The target is the Loader and inhibitor of G40P protein.

Target sequence: MDSTEIISQLIQRRKDLHPDDPAIQEIWNEMVEVLKDNEEKTISLFNSSSKEELYWLSEIFEDLSFEFQSKKLIDCLLELQEKSPDIDMEDDILYAKESMNNDQ

Starting nanobody, numbered sequentially along the chain: EVQLVESGGGLVQPGGSLTLSCAASGFTFSNYIMAWYRQAPGKKRELVAGIWRGAGAIYMDSVKGRFTISRDNAKNSVYLQMNSLRAEDTAVYYCAAALPGGGIDESKYQYWGQGTLVTVSS

Structure prediction before any mutation:
Amino acid sequence: MDSTEIISQLIQRRKDLHPDDPAIQEIWNEMVEVLKDNEEKTISLFNSSSKEELYWLSEIFEDLSFEFQSKKLIDCLLELQEKSPDIDMEDDILYAKESMNNDQ
Amino acid sequence: EVQLVESGGGLVQPGGSLTLSCAASGFTFSNYIMAWYRQAPGKKRELVAGIWRGAGAIYMDSVKGRFTISRDNAKNSVYLQMNSLRAEDTAVYYCAAALPGGGIDESKYQYWGQGTLVTVSS
């Protein structure tokens, strides 16, 4: 199963869980593991994602920013926010930016 | 039942330091963004600092460089180290929890503590 199909299934599992479900942490970890080794594929996936998918993916933006330490990823996220200002992911992007300056 | 219990507030002189603690129970702490809010008499409650599920933290401008938020997921606790305290920091400080996707918007915080009073006075 390719990474796009895996991520789609993980989003479906996440969206159906109660907010307090400890399984959510496992889903987030799996998403990060699928994406963390290939920044270019991650950016491509984000750029082809629907608004609903981006809403759920925003929950791991900070985790991926920590893994990649990449301005390219941050620029991608800022462009996505400009294209879809109605998605509530502004704060997740702020946290992702702050994770690149983790020397503090 | 969900509980957020703040402690560590008190009276301190300007330039002094305090550490606030918040102990959480009744929910899956590691899933949540944690934050400290404060409310001074006659003012709106305002975000002081927030901390992501892992490491990322944000601060209001007036506390940057003076306050540090941290968390210990093993102890289900979040902390606020407050240094170089000023009179304007006088407020009731609240611990709050939200899932990702709403972060600093107060309306997205589902769980709130009862507050701990910090008074900065000569």

All structures and binding effects described here are predicted by computer rather than measured in a laboratory.

What happens when R53L puts a leucine in place of an arginine in the binder's CDR2?

Result: Computed binding goes down sharply, and the starting design remains the incumbent, the best design so far. R53 lies against target W28, hydrogen-bonds to the backbone of target E59 and forms a salt bridge with target D63. The mutant cannot be placed reliably on the target, but a leucine side chain can supply neither polar interaction, which probably explains the loss.

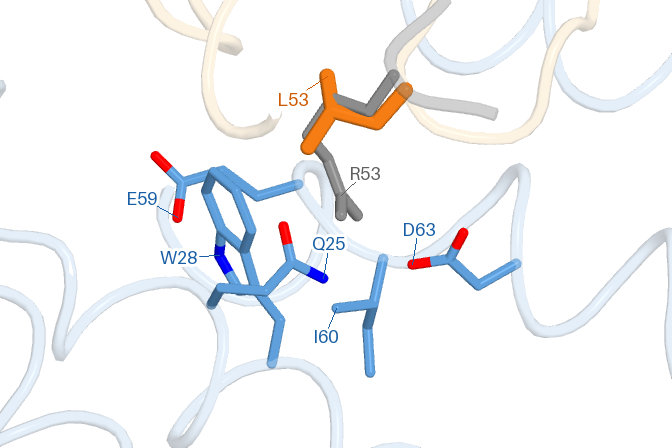
R53L laid onto the earlier design's pose, with the old side chain gray, the new one orange and target residues, including W28, E59 and D63, blue. In every panel, a dashed line is a polar contact in that particular model; some don't hold up in repeat predictions, and the text doesn't count them.

How does the binder respond to D105H, which exchanges a CDR3 aspartate for histidine?

Result: This mutant is expected to be a weaker binder, so D105 stays. The aspartate only grazes target D91, and removing a negative charge near another might seem helpful. The mutant's position on the target is uncertain, however, and the contacts do not explain the decline.

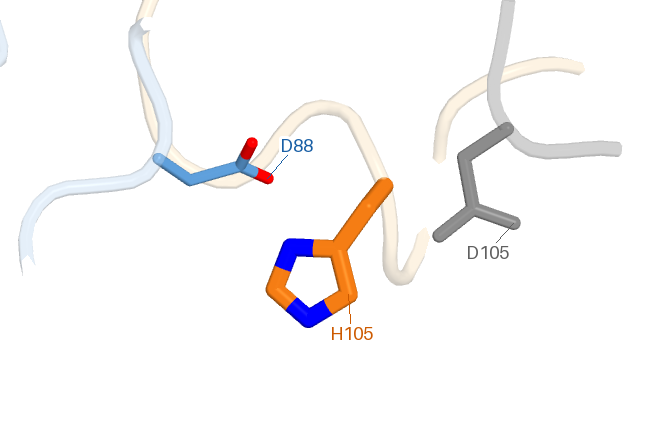
D105H overlaid on the earlier design's pose, with target D88.

What follows from changing two neighbouring CDR3 residues with P100L/G101A?

Result: The modelled interaction gets weaker, and neither edit is kept. In the incumbent, P100 rests against target W28 and E59, while the G101 backbone hydrogen-bonds to target D92. No dependable arrangement emerges for the mutant. Proline restricts a backbone and glycine permits unusual turns, so either replacement could disturb the loop's shape.

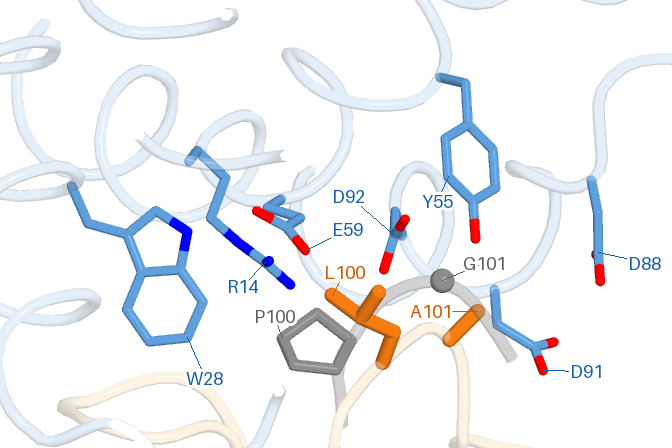
P100L/G101A with target residues including W28, E59 and D92.

What if W52G removes a tryptophan side chain from CDR2?

Result: Computed binding goes up, and the mutant becomes the incumbent. W52 sits against target E59, E62, D92 and Y95 and hydrogen-bonds to E62, whereas glycine only brushes E62 and Y95. Meanwhile, the backbone of binder R53 gains a hydrogen bond to target E62. The bulky ring may have kept the loop from settling against that glutamate, a reminder that a side chain with many contacts is not necessarily helpful.

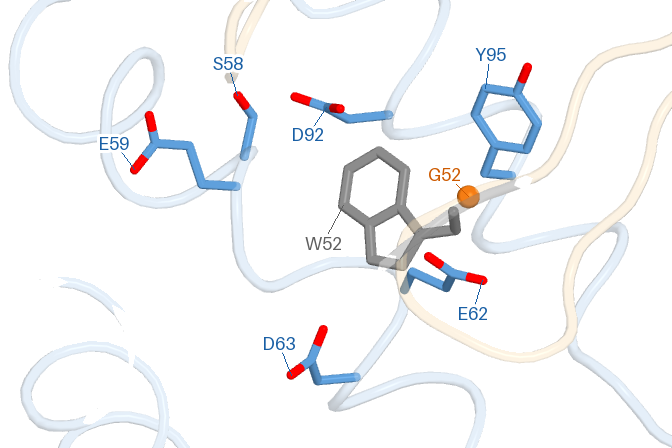
W52G among target residues including E59, E62, D92 and Y95.

With W52G carried forward, what does G102H do in CDR3?

Result: The modelled interaction is about as strong as before, and the incumbent stands. G102 makes only faint contact with target D88 and D91, while histidine reaches target Y55. Whatever that contact offers may be offset by the loss of glycine's flexibility.

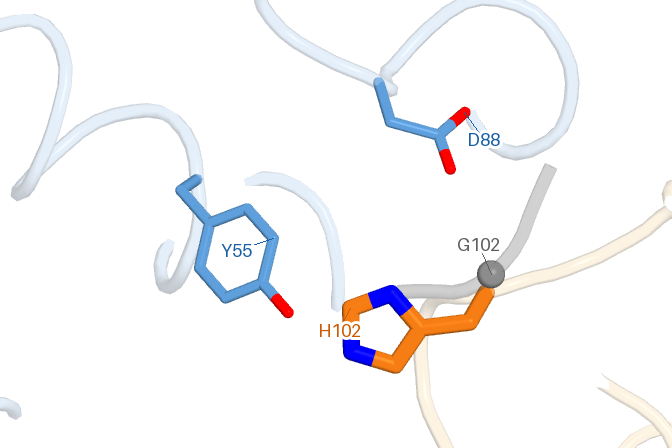
G102H with target Y55 and D88.

How does methionine compare with the CDR3 proline in P100M?

Result: A weaker binder is expected, so the proline is retained. Both residues lie against target W28 and E59, and the contacts alone do not account for the difference. Plausibly, the proline ring holds the loop in a useful shape that a flexible methionine cannot enforce.

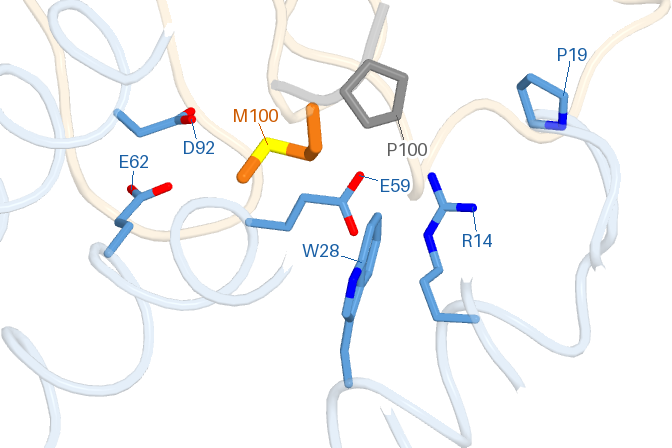
P100M with target residues including W28 and E59.

What comes of R53S/G102H, pairing a serine in CDR2 with the histidine in CDR3?

Result: The modelled interaction gets much weaker, and the pair is dropped. The mutant has no trustworthy placement, but serine is too short to reproduce the arginine's reach across target W28 and E59, and has no charge to pair with target D63. Since G102H alone makes little difference, losing R53 is the likely cause, in agreement with R53L.

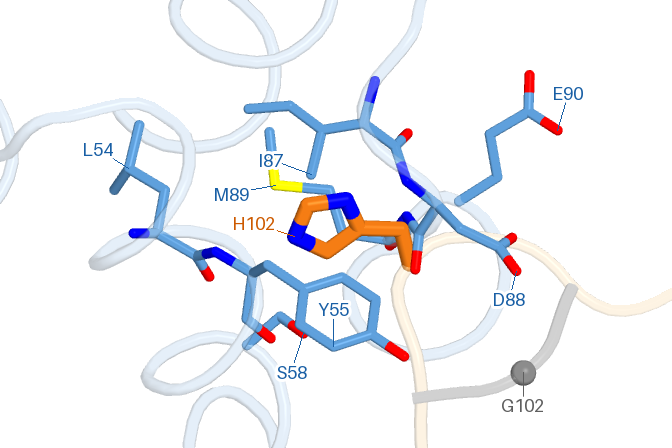
The G102H edit of this pair, laid onto the earlier design's pose, with target residues including Y55, S58 and D88.

What is the effect of Y109F, which takes the hydroxyl off a CDR3 tyrosine?

Result: Computed binding goes down, and the incumbent keeps Y109. The tyrosine has only a glancing contact with target Y95, and phenylalanine has no consistent contact with the target. So small a change at the interface hardly explains the outcome, though the hydroxyl might help support the binder's own loop.

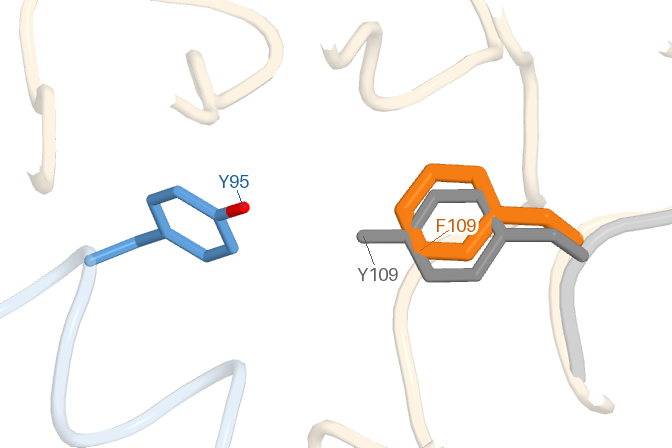
Y109F with target Y95.

How does the binder fare with P100N/Y111F, both in CDR3?

Result: It is expected to be a weaker binder, and both edits are set aside. Asparagine gives up the proline's packing on target W28 and E59, merely skimming target Y55, E59 and D92. Phenylalanine lacks the hydroxyl through which Y111 bonds to target D20. In CDR1, Y32 also loses its hydrogen bond and packing with target D20, and N31 its bond to the backbone of target P19. The cost cannot be assigned to one edit.

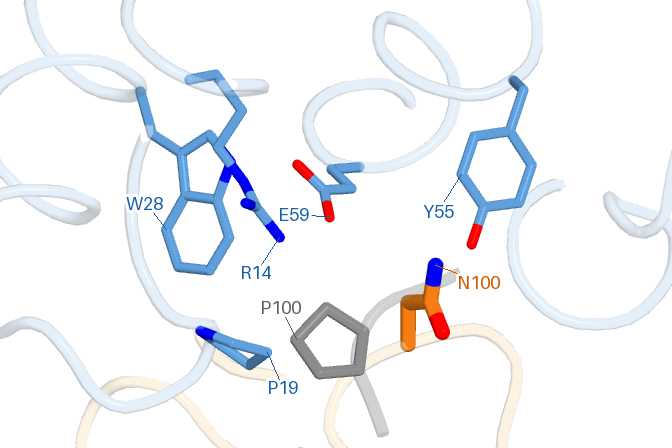
The P100N edit with target residues including W28, Y55 and E59.

What happens when G56Y adds an aromatic side chain to CDR2?

Result: The modelled interaction gets weaker, leaving the incumbent in place. Tyrosine spreads over target E62, F66, E98 and S99, but the backbone hydrogen bonds from binder G56 and A55 to target E62 disappear. This suggests that the loop's close fit around the carboxylate is worth more than the added surface.

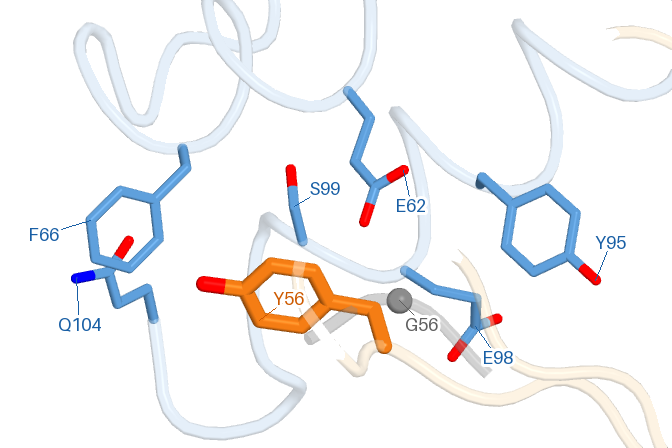
G56Y with target residues including E62, F66, E98 and S99.

What about S30K/G50E, which puts a positive charge in CDR1 and a negative one in CDR2?

Result: Computed binding goes down, so neither is carried forward. K30, like the serine, scarcely reaches target Q25. E50 packs and hydrogen-bonds with target Y95, but brings its negative charge close to target D91. Binder N31 also loses its bonds to the backbone of target P19 and D21, and binder A55 its bond to target E62. Charge repulsion is a plausible contributor, although neither edit is tested alone.

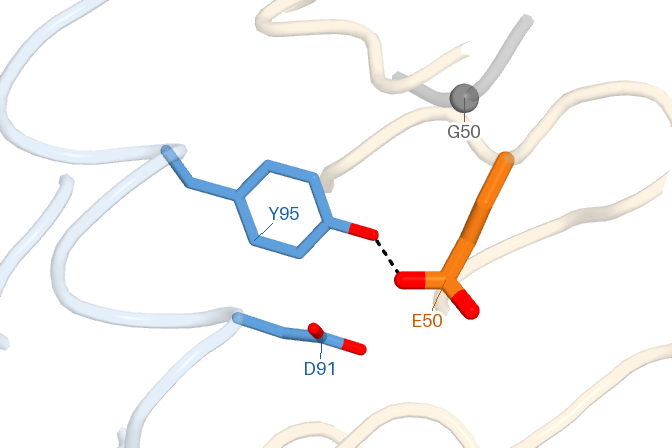
The G50E edit with target D91 and Y95.

Does it matter where a CDR3 side chain branches, as in I104L?

Result: Computed binding is essentially unchanged, and the incumbent stays. Leucine preserves both the packing and the backbone hydrogen bond with target D91, so the exact shape seems unimportant here. Binder Y111 loses its bond to target D20 without an evident net cost.

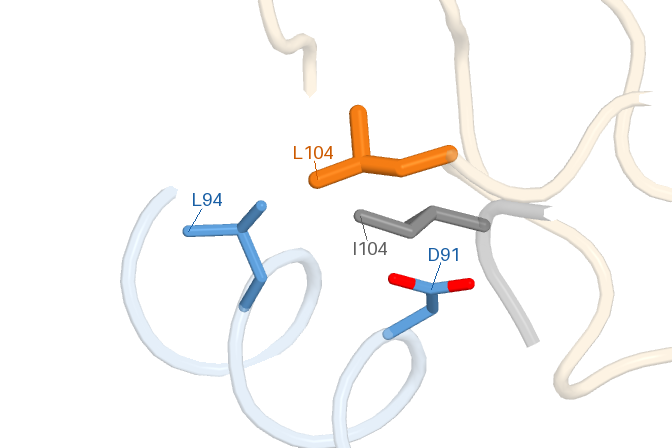
I104L with target D91 and L94.

What does T28M do by replacing a CDR1 threonine with methionine?

Result: The mutant is expected to bind about as well as the incumbent and is not adopted. Methionine keeps the packing and the bond from its own backbone to target D20, and adds contact with target P22. The threonine hydroxyl's bond to the backbone of target D20 is lost, as is binder Y111's bond to that aspartate. These gains and losses may roughly cancel.

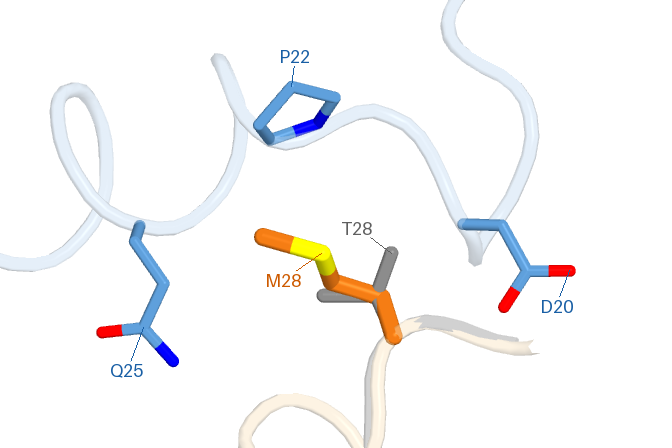
T28M with target D20, P22 and Q25.

What follows when P100G swaps the CDR3 proline for glycine?

Result: Computed binding goes down steeply, and the incumbent keeps its proline. Glycine no longer rests against target W28 and only grazes target E59 and D92, while binder A55 loses its backbone bond to target E62. Giving up both packing and rigidity may explain why glycine costs more than methionine, which preserves the packing.

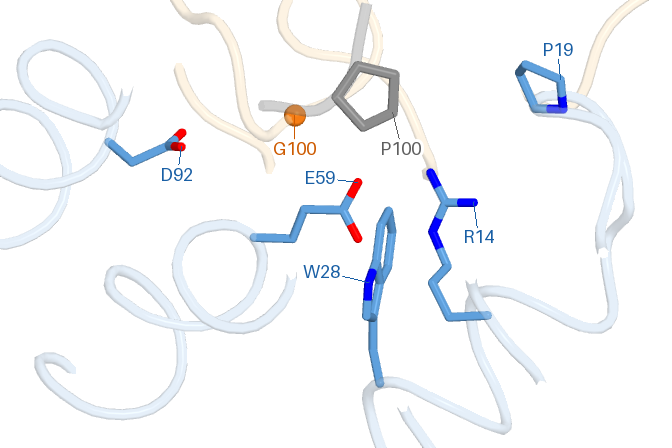
P100G with target residues including W28, E59 and D92.

What happens when G54W puts a tryptophan in place of a CDR2 glycine?

Result: The modelled interaction gets much stronger, and G54W joins W52G in the incumbent. W54 keeps the glycine's backbone hydrogen bond to target E62, lies against target E62, D63 and F66, and hydrogen-bonds to D63. An indole offers both a broad face and an NH donor, which appears to suit this partly aromatic, partly acidic patch. The gain comes despite binder N31 losing its bonds to the backbone of target P19 and D21, and binder Y32 its packing against target D20. Unlike G56Y, this edit adds a ring while preserving the loop's hold on target E62.

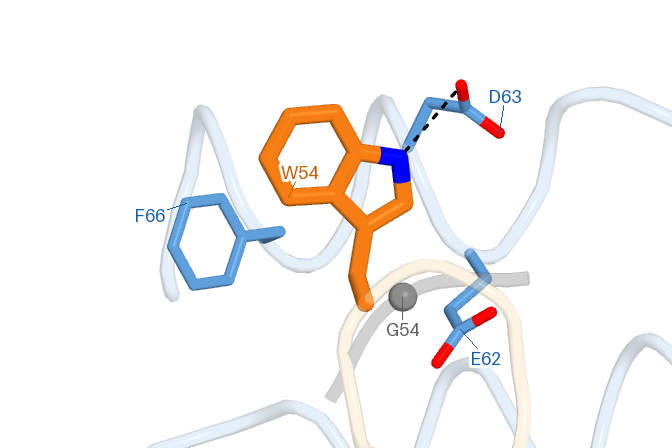
G54W with target E62, D63 and F66.

How does the binder respond to A98R/I104S, two polar replacements in CDR3?

Result: The mutant is expected to be a stronger binder, and both edits enter the incumbent. Serine, like isoleucine, sits against target D91, and it adds hydrogen bonds to target D88 from both its backbone and its hydroxyl. Neither alanine nor arginine at binder position 98 makes lasting contact with the target, though a positive charge might complement this acidic surface from a distance. Either edit could contribute, since neither is tested alone.

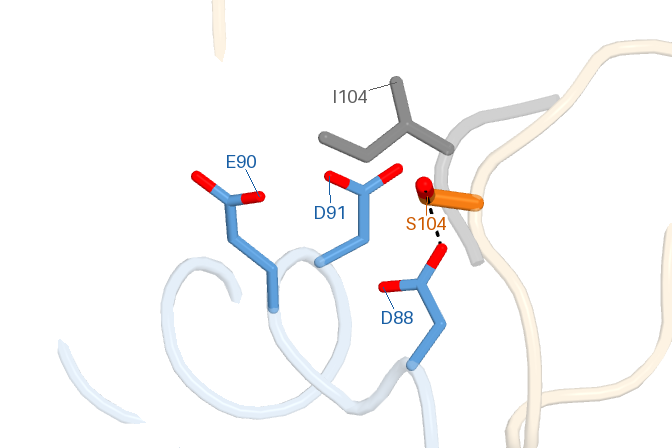
The I104S edit with target D88, E90 and D91.

The best design overall carries W52G/G54W/A98R/I104S. It is expected to be a much stronger binder than the starting nanobody, and its interface is predicted with confidence.

Final sequence: EVQLVESGGGLVQPGGSLTLSCAASGFTFSNYIMAWYRQAPGKKRELVAGIGRWAGAIYMDSVKGRFTISRDNAKNSVYLQMNSLRAEDTAVYYCAARLPGGGSDESKYQYWGQGTLVTVSS

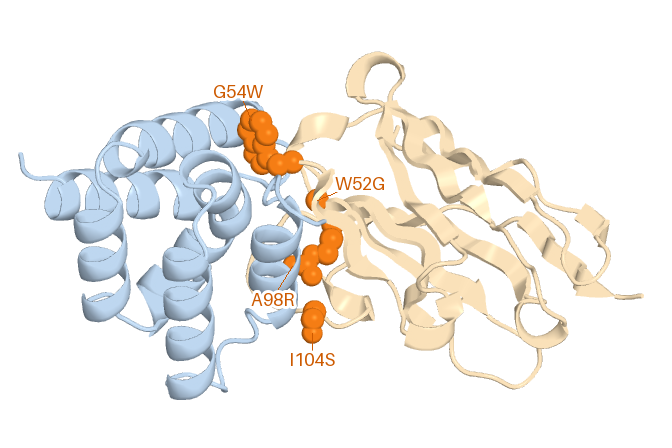
The whole final complex, with the target pale blue, the binder pale orange and the side chains that differ from the start as orange spheres.

The predictions favor a binder that meets this target's acidic residues with hydrogen-bond donors and covers the aromatic rings beside them. In CDR2, that means an arginine at 53 to span target W28, E59 and D63, and a tryptophan at 54 against target D63 and F66. Glycines at 52 and 56 appear to let the backbone from 53 to 56 close around target E62.

In CDR3, they favor proline at 100 against target W28 and E59, followed by glycines whose backbones bond to target D92, S58 and D88. Serine at 104 and arginine at 98 are favored as a pair. Binder I33 and I58 supply nonpolar contact with target Y95, and the hydroxyls of binder Y32 and Y111 reach target D20, though none of these four is tested alone.

Above all, the predictions argue against replacing binder R53 or P100. They also disfavor bulky rings at 52 or 56, the D105H and Y109F edits, and possibly a negative charge at 50, close to target D91.